The target is a UTRA domain-containing protein from Leptospira, and the sequence used here may cover just one domain of it.

Target sequence: MGHLVEGSTFSIHDSHSEYESLVNPGEEFEFHPWLASRIRDRIGMPDSILRLQEISCDEASCPVTETRVEVLRGQTLEPLYLFRFGRRKEQISKLDFQLSFERQKKLS

The binder is a 125-residue nanobody, modelled against a site made largely of strands and their neighbouring loops.

Starting nanobody: EVQLVESGGGLVQPGGSLTLSCAASGFTFLLSYMAWYRQAPGKKRELVAGILTAGSASYMDSVKGRFTISRDNAKNSVYLQMNSLRAEDTAVYYCATSRRPQQRIGDFDEYVDLWGQGTLVTVSS

A model of the two together, with the target as the first chain:
Amino acid sequence: MGHLVEGSTFSIHDSHSEYESLVNPGEEFEFHPWLASRIRDRIGMPDSILRLQEISCDEASCPVTETRVEVLRGQTLEPLYLFRFGRRKEQISKLDFQLSFERQKKLS
Amino acid sequence: EVQLVESGGGLVQPGGSLTLSCAASGFTFLLSYMAWYRQAPGKKRELVAGILTAGSASYMDSVKGRFTISRDNAKNSVYLQMNSLRAEDTAVYYCATSRRPQQRIGDFDEYVDLWGQGTLVTVSS
């Protein structure tokens, strides 16, 4: 059993961002009751668009699920901040958020 | 007004390469999921490759390792690099888009908002 990226640059098994969701200002992600609003409040960007990606490997060689949320500038959609969670998108807890907020990365 | 325009199709020998381009206009490309489909004569249109707004891509099994989908957000364009072409790749290739708020590439068929006119790729000796 090899890693998903072995022997191939561009395969379904090597590119694993299988889910993406975008929410406009004031909207919450359909699958999570507070994540979008909490991000906007804590970063201080109520007018931001958020782009969520869930990256998961269902193959035995890749057991990790990661959710990433980018904060986008409204007019240009330039990514400004990145939050990373070691959870499925529906399962992000308040503790997960606090730890991710403390480690969030400013992108621009 | 709102449109997708494919280009780059042509006649090529087996083992050859082509790059297809799709220029998008009249909508917010940065928020749009993009895909390439193909349709061979007498067959159903099938998803070849899809690409999400952040650049993550997936491919049908028969083209993986040979085809690469990419996007250039500054040019509102999506591309399909096709290498190691085979006779079974002969088809009309269509650019497609979905603007829904969430997407899995495997679900693309259910949610196509707009199709291009198509560009013919013929792989023949």
């Amino acid at each position: 059993m090899g890693h998903l990226v072995e022997g191939s640059t561009f395969s379904i098994h090597d590119s694993h961002s299988e889910y993406e969701s975008l929410v406009n200002p004031g909207e919450e992600f359909e699958f999570h009751p507070w994540l979008a609003s909490r991000i906007r409040d804590r970063i201080g960007m109520p007018d931001s668009i958020l782009r969520l990606q869930e990256i998961s490997c269902d193959e035995a060689s890749c057991p990790v699920t990661e959710t990433r949320v980018e904060v986008l500038r409204g007019q240009t959609l330039e990514p400004l901040y990145l939050f990373r969670f070691g959870r499925r998108k529906e399962q992000i807890s308040k503790l997960d958020f606090q730890l991710s907020f403390e480690r969030q990365k400013k992108l621009s | 007004e709102v449109q997708l325009v494919e280009s780059g199709g042509g006649l090529v020998q087996p083992g050859g390469s082509l790059t297809l381009s799709c220029a998008a206009s009249g909508f917010t490309f940065l928020l749009s999921y993009m895909a390439w489909y193909r349709q061979a004569p007498g067959k159903k249109r099938e998803l070849v490759a899809g690409i999400l707004t952040a650049g993550s891509a997936s491919y049908m099994d028969s083209v993986k390792g040979r085809f690469t989908i990419s996007r250039d957000n500054a040019k509102n364009s999506v591309y399909l690099q096709m290498n190691s072409l085979r006779a079974e790749d002969t088809a009309v290739y269509y650019c497609a888009t979905s603007r829904r708020p969430q997407q899995r590439i495997g679900d693309f068929d259910e949610y196509v908002d707009l199709w291009g006119q198509g560009t013919l790729v013929t792989v023949s000796s």

Residues are numbered sequentially along each chain, not by an antibody scheme. At the start, all three binding loops (CDR1, CDR2 and CDR3) gather around the target strand running through Y19, E20, S21 and L22. Every structure and binding outcome described here is a computational prediction, not a measurement. Each variant is built on the baseline, the best design so far, and its swaps are carried forward only if it becomes the new baseline.

## Variant 1: Q102->V and Q103->R

With Q102->V and Q103->R in CDR3, the nanobody is predicted to bind more weakly than the baseline. Its Q102 hydrogen-bonds to target Y19 and E30, while Q103 pairs backbone to backbone with target E20. The variant has no reliable pose. Valine cannot make glutamine's side-chain hydrogen bonds, though either swap could be responsible.

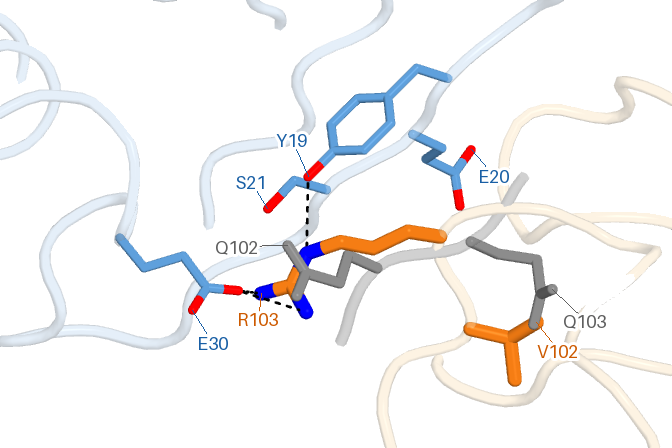
Q102->V and Q103->R beside target Y19, E20, S21 and E30, with old side chains in gray, new ones in orange and target residues in blue. Throughout, dashed lines are the polar contacts of just the one model drawn; a bond that most other predictions lack is treated as absent in the text.

## Variant 2: T53->R and R104->M

For predicted binding, T53->R with R104->M is highly detrimental. In CDR2, T53 hydrogen-bonds to target E20 and R51, and in CDR3, R104 rests against target Y19. The variant cannot be placed with confidence, but a long, positive arginine beside target R51 is a plausible liability.

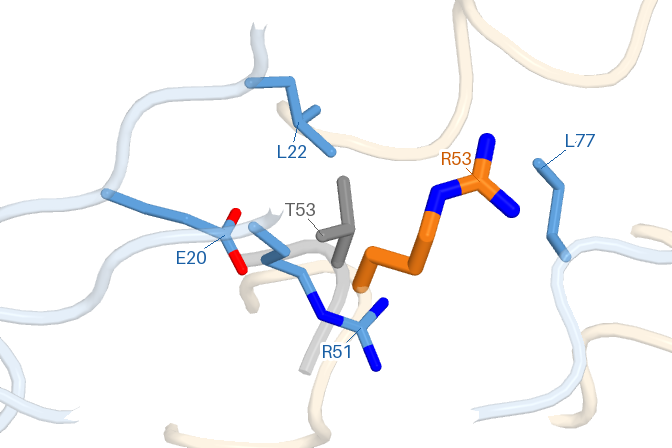
T53->R laid onto the earlier pose, near target E20, L22 and R51.

## Variant 3: Y33->N and A57->I

The Y33->N and A57->I variant is predicted to perform far worse than the baseline. Y33 in CDR1 lies against target E20 and hydrogen-bonds to its backbone, whereas A57 in CDR2 has no steady contact. With no dependable pose, the loss of the ring cannot be separated from the added bulk of isoleucine.

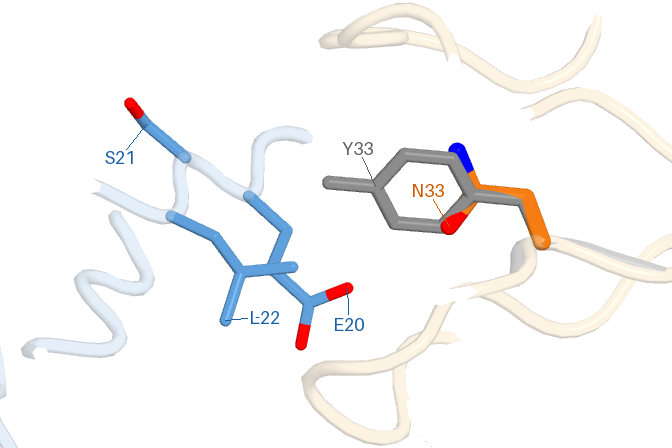
Y33->N laid onto the earlier pose, near target E20, S21 and L22.

## Variant 4: Q102->K and Q103->S

With Q102->K and Q103->S, predicted affinity falls below the baseline's. The new pose is uncertain. Glutamine can both donate and accept hydrogen bonds, while lysine's side chain only donates, which may suit target Y19 and E30 less well. The serine could also contribute.

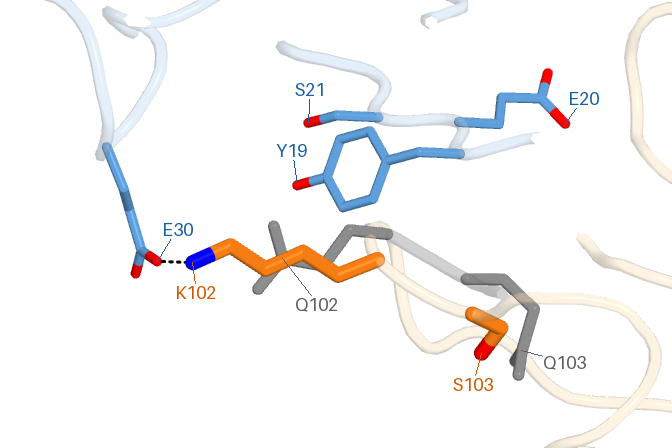
Q102->K and Q103->S beside target Y19, E20, S21 and E30.

## Variant 5: A54->S and G106->R

The A54->S and G106->R variant is predicted to engage the target more strongly, and becomes the new baseline. S54 keeps alanine's backbone bond to target E20 and adds hydrogen bonds to E20 and Q53 through its hydroxyl. Where G106 had no steady contact, R106 leans on target I12, bonds to the backbone of D14 and forms a salt bridge with D58.

The pose shifts, and binder R104 gains a hydrogen bond to target S56. Both swaps offer donors to an acidic surface, so either or both may help.

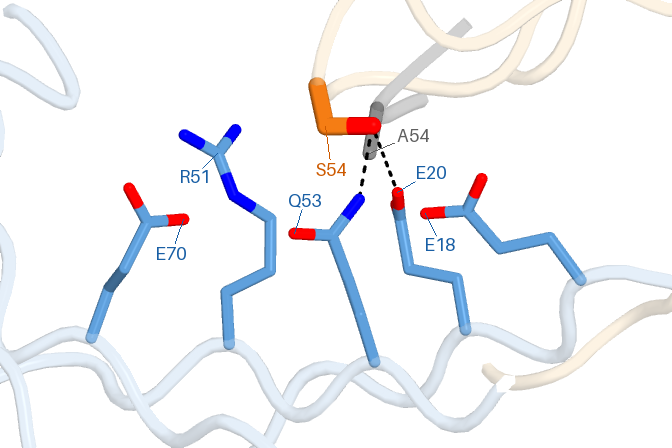
A54->S among target E18, E20, R51 and Q53.

## Variant 6: L30->D and L52->I

Carrying L30->D and L52->I, the nanobody is expected to bind far more weakly than the baseline. Its L30 sits against target T76 and L77, and its L52 against target E18 and E20. No convincing pose emerges. Aspartate may be a poor neighbour for the greasy L77, and isoleucine's branch near the backbone may spoil the fit at 52.

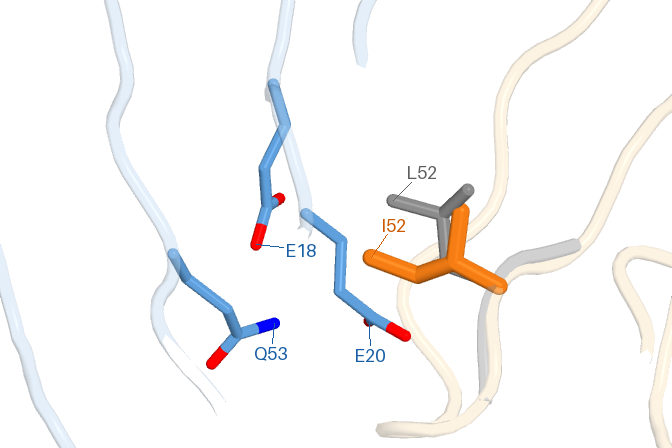
L52->I laid onto the earlier pose, near target E18, E20 and Q53.

## Variant 7: S54->T and S56->G

Together, S54->T and S56->G are very harmful to modelled binding. In the baseline, these CDR2 serines hydrogen-bond to a polar patch formed by target E18, E20 and Q53. The variant's placement is unresolved, but glycine removes a hydroxyl and threonine's extra methyl could crowd the patch.

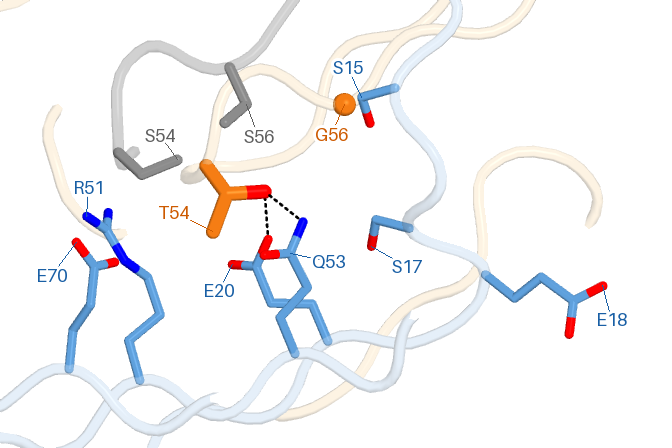
S54->T and S56->G near target E18, E20, R51 and Q53.

## Variant 8: Y33->A and Q103->G

The Y33->A and Q103->G variant performs far better in the prediction and takes over as the baseline. A33 only grazes target E20, giving up the tyrosine's hydrogen bond, while G103 keeps the backbone pairing with E20. Nearby, binder L31 gains contact with target L22, binder S54 trades its backbone bond to E20 for a hydrogen bond to E18, and binder T53 loses its bonds to target R51.

Neither new residue adds a contact. Removing bulk may let the loops settle better around the strand, though neither swap can be credited alone.

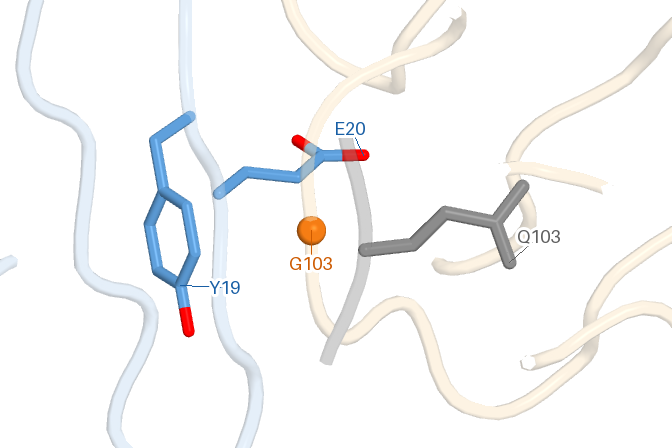
Q103->G beside target Y19 and E20.

## Variant 9: T53->R and S58->A

With T53->R and S58->A, computed affinity drops sharply. R53 keeps the backbone bond to target E20 but loses threonine's side-chain bond and brings its positive charge close to target R51. Binder A58 still touches target F10 and I12, as the serine did. Charge repulsion is a likely culprit, consistent with variant 2.

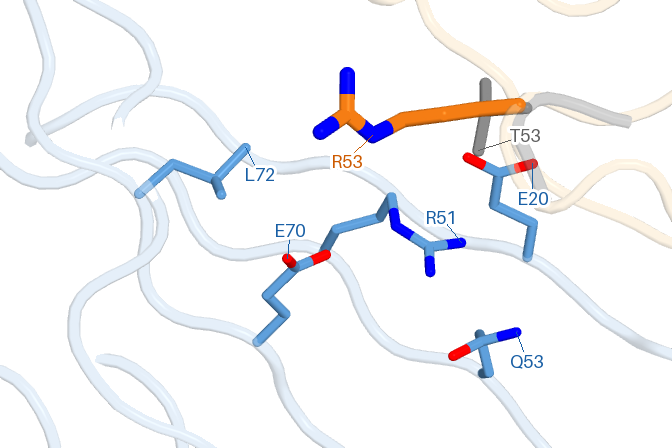
T53->R near target E20, R51, Q53 and E70.

## Variant 10: G55->L and R106->V

The G55->L and R106->V variant is modelled as engaging the target much less strongly than the baseline. V106 touches target F10 but gives up arginine's hold on I12, D14 and D58. Binder G55 only brushed target G7 and S8, and leucine finds no steady partner. The pose shifts, breaking backbone bonds to target S8 and L22. The missing salt bridge probably contributes.

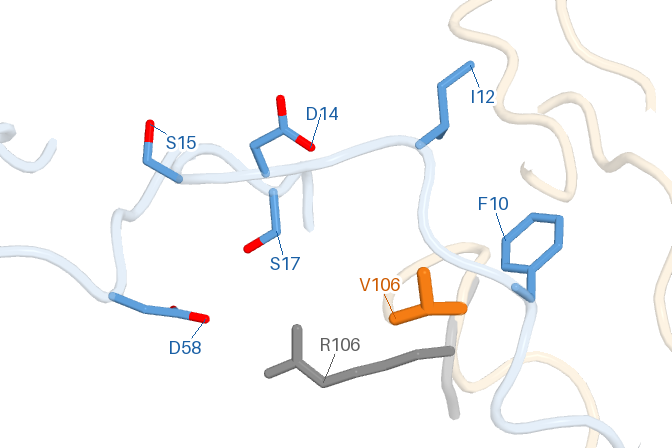
R106->V near target F10, I12, D14 and D58.

## Variant 11: G103->M and R104->K

With G103->M and R104->K, the nanobody is predicted to bind far more weakly. M103 preserves the backbone bond to target E20. K104 still reaches target S17 and Y19, but loses arginine's contacts with target S56 and C57 and its salt bridge to D58. Charge alone may not replace arginine's broad hydrogen-bonding tip, although methionine's bulk could matter too.

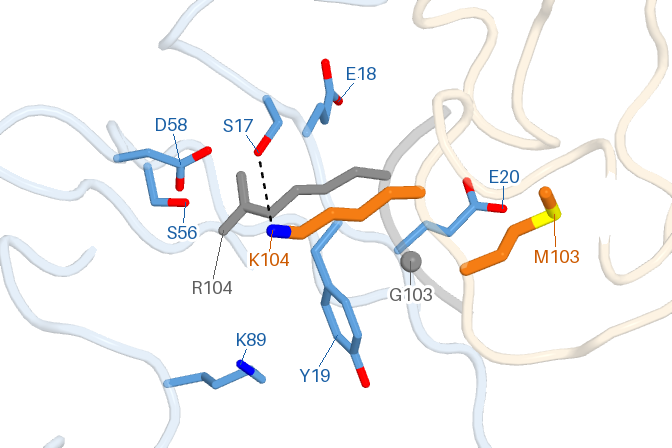
G103->M and R104->K near target S17, Y19, E20, S56 and D58.

## Variant 12: S56->G and S58->T

For predicted binding, the nanobody swaps S56->G and S58->T are strongly detrimental. Glycine loses serine's hydrogen bond to target E18, and threonine merely skims target I12, where serine fitted against both F10 and I12. Between them, binder A57 loses its backbone pairing with target S8 and F10, suggesting that this stretch needs a close fit.

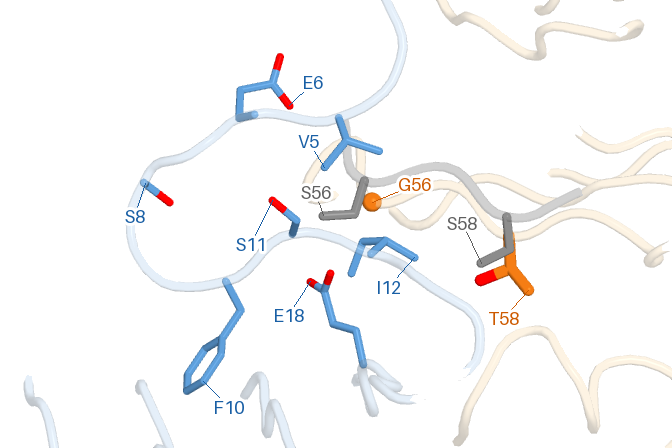
S56->G and S58->T near target S8, F10, I12 and E18.

## Variant 13: G103->D and R106->Q

The G103->D and R106->Q variant is expected to fare far worse than the baseline, and it has no trustworthy pose. Glutamine cannot keep the salt bridge to target D58, and aspartate puts a negative charge at the position that pairs with target E20. Both plausibly work against this acidic site.

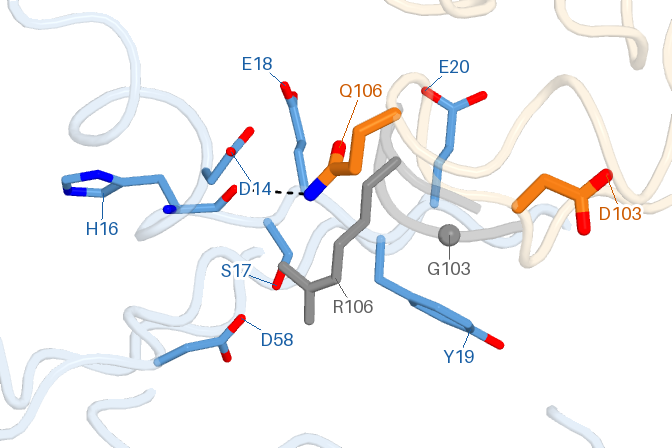
G103->D and R106->Q near target D14, E18, E20 and D58.

## Variant 14: A57->S and R100->W

With A57->S and R100->W, predicted affinity falls relative to the baseline. W100 spreads across target L22, V23, N24 and I49, at the price of arginine's salt bridge to E27. Binder S57 loses alanine's backbone bonds to target S8 and F10. The new packing apparently does not repay those losses.

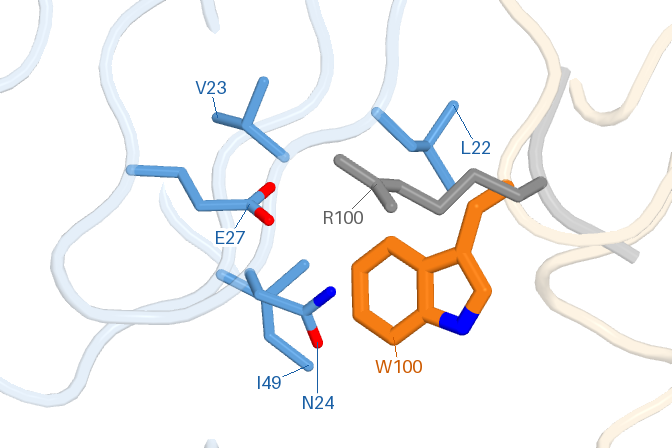
R100->W near target L22, V23, N24, E27 and I49.

## Variant 15: L31->S and E110->K

The L31->S and E110->K variant is predicted to engage the target far less strongly. Binder L31 nestles against target L22 and L77, which the small, polar serine hardly reaches. Position 110 has no steady contact before or after. The pose shifts and the pairing with target S8 and F10 breaks, perhaps because a hydrophobic anchor is gone.

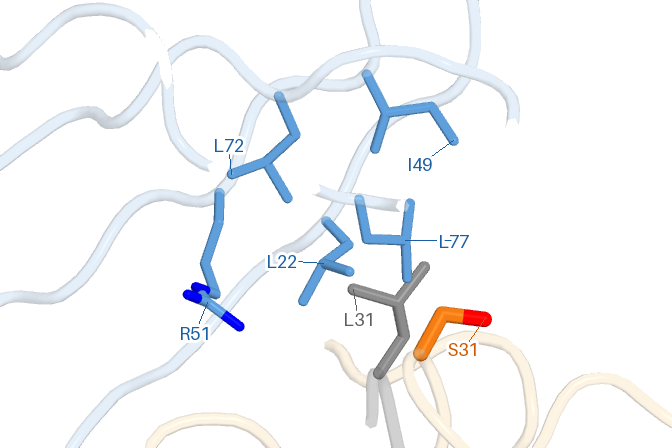
L31->S near target L22, I49 and L77.

## Variant 16: P101->L and R106->K

With P101->L and R106->K, modelled binding is far weaker than the baseline's. P101 lies against target E20 and L22 and pairs with the backbone of L22, whereas leucine makes only glancing contact. K106 keeps none of arginine's contacts with target I12, D14 and D58, and the pose shifts. As at 104, lysine seems a poor stand-in for arginine, though the lost proline may share the blame.

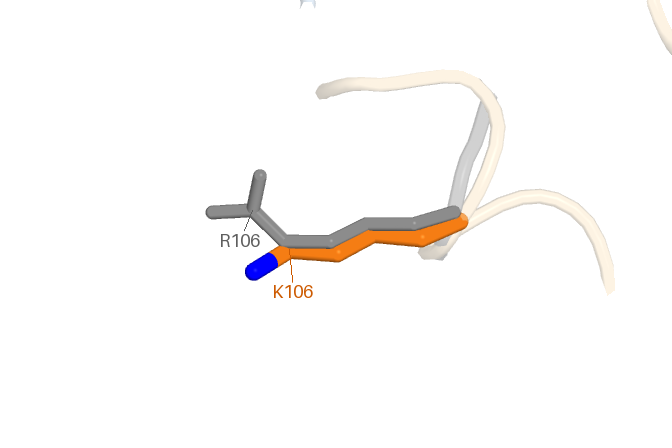
R106->K with the old binder laid onto the new pose and no target residue close enough to draw.

## Variant 17: A57->P and P101->G

The pairing of A57->P with P101->G is highly detrimental to predicted binding. Proline has no backbone NH to donate, which may explain why position 57 loses its bonds to target S8 and F10. The flexible G101 loses the backbone bond to target L22. The pose shifts, and binder S58 comes away from target F10 and I12.

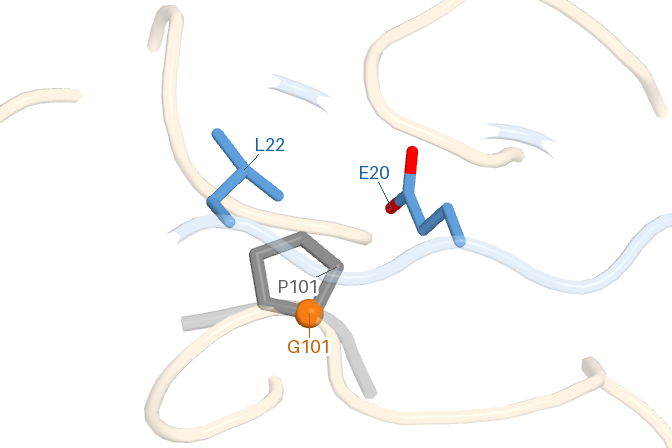
P101->G beside target E20 and L22.

## The best design

Variant 8 is the best overall, with predicted binding far better than that of the starting nanobody. It carries Y33->A, A54->S, Q103->G and G106->R, and its interface is modelled with confidence.

Final nanobody: EVQLVESGGGLVQPGGSLTLSCAASGFTFLLSAMAWYRQAPGKKRELVAGILTSGSASYMDSVKGRFTISRDNAKNSVYLQMNSLRAEDTAVYYCATSRRPQGRIRDFDEYVDLWGQGTLVTVSS

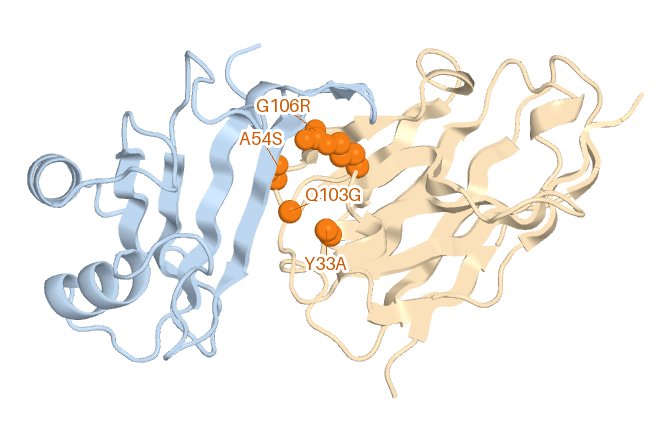
The whole final complex, with the target in pale blue, the binder in pale orange and side chains that differ from the start as orange spheres.

## What this target wants

Because the swaps come in pairs, preferences at single positions are inferences. The predictions favor a binder that pairs its backbone with the target's: A57 and Y59 run along target S8, F10 and I12, while P101 and G103 meet target L22 and E20. Alanine at 57, proline at 101 and the small combination of A33 and G103 appear to suit that fit.

Among side chains, the predictions favor arginines at 104 and 106 for target D58, and at 100 for target E27. They also favor small hydroxyl-bearing residues at binder 53, 54 and 56 facing target E18 and E20, a compact residue at 58 against target F10 and I12, and a hydrophobic leucine at 31 against target L22 and L77.

They argue against arginine at 53 beside target R51, bulk or negative charge at 103, and lysine in place of arginine at 104 or 106. New contacts elsewhere are not predicted to make up for breaking the backbone pairing.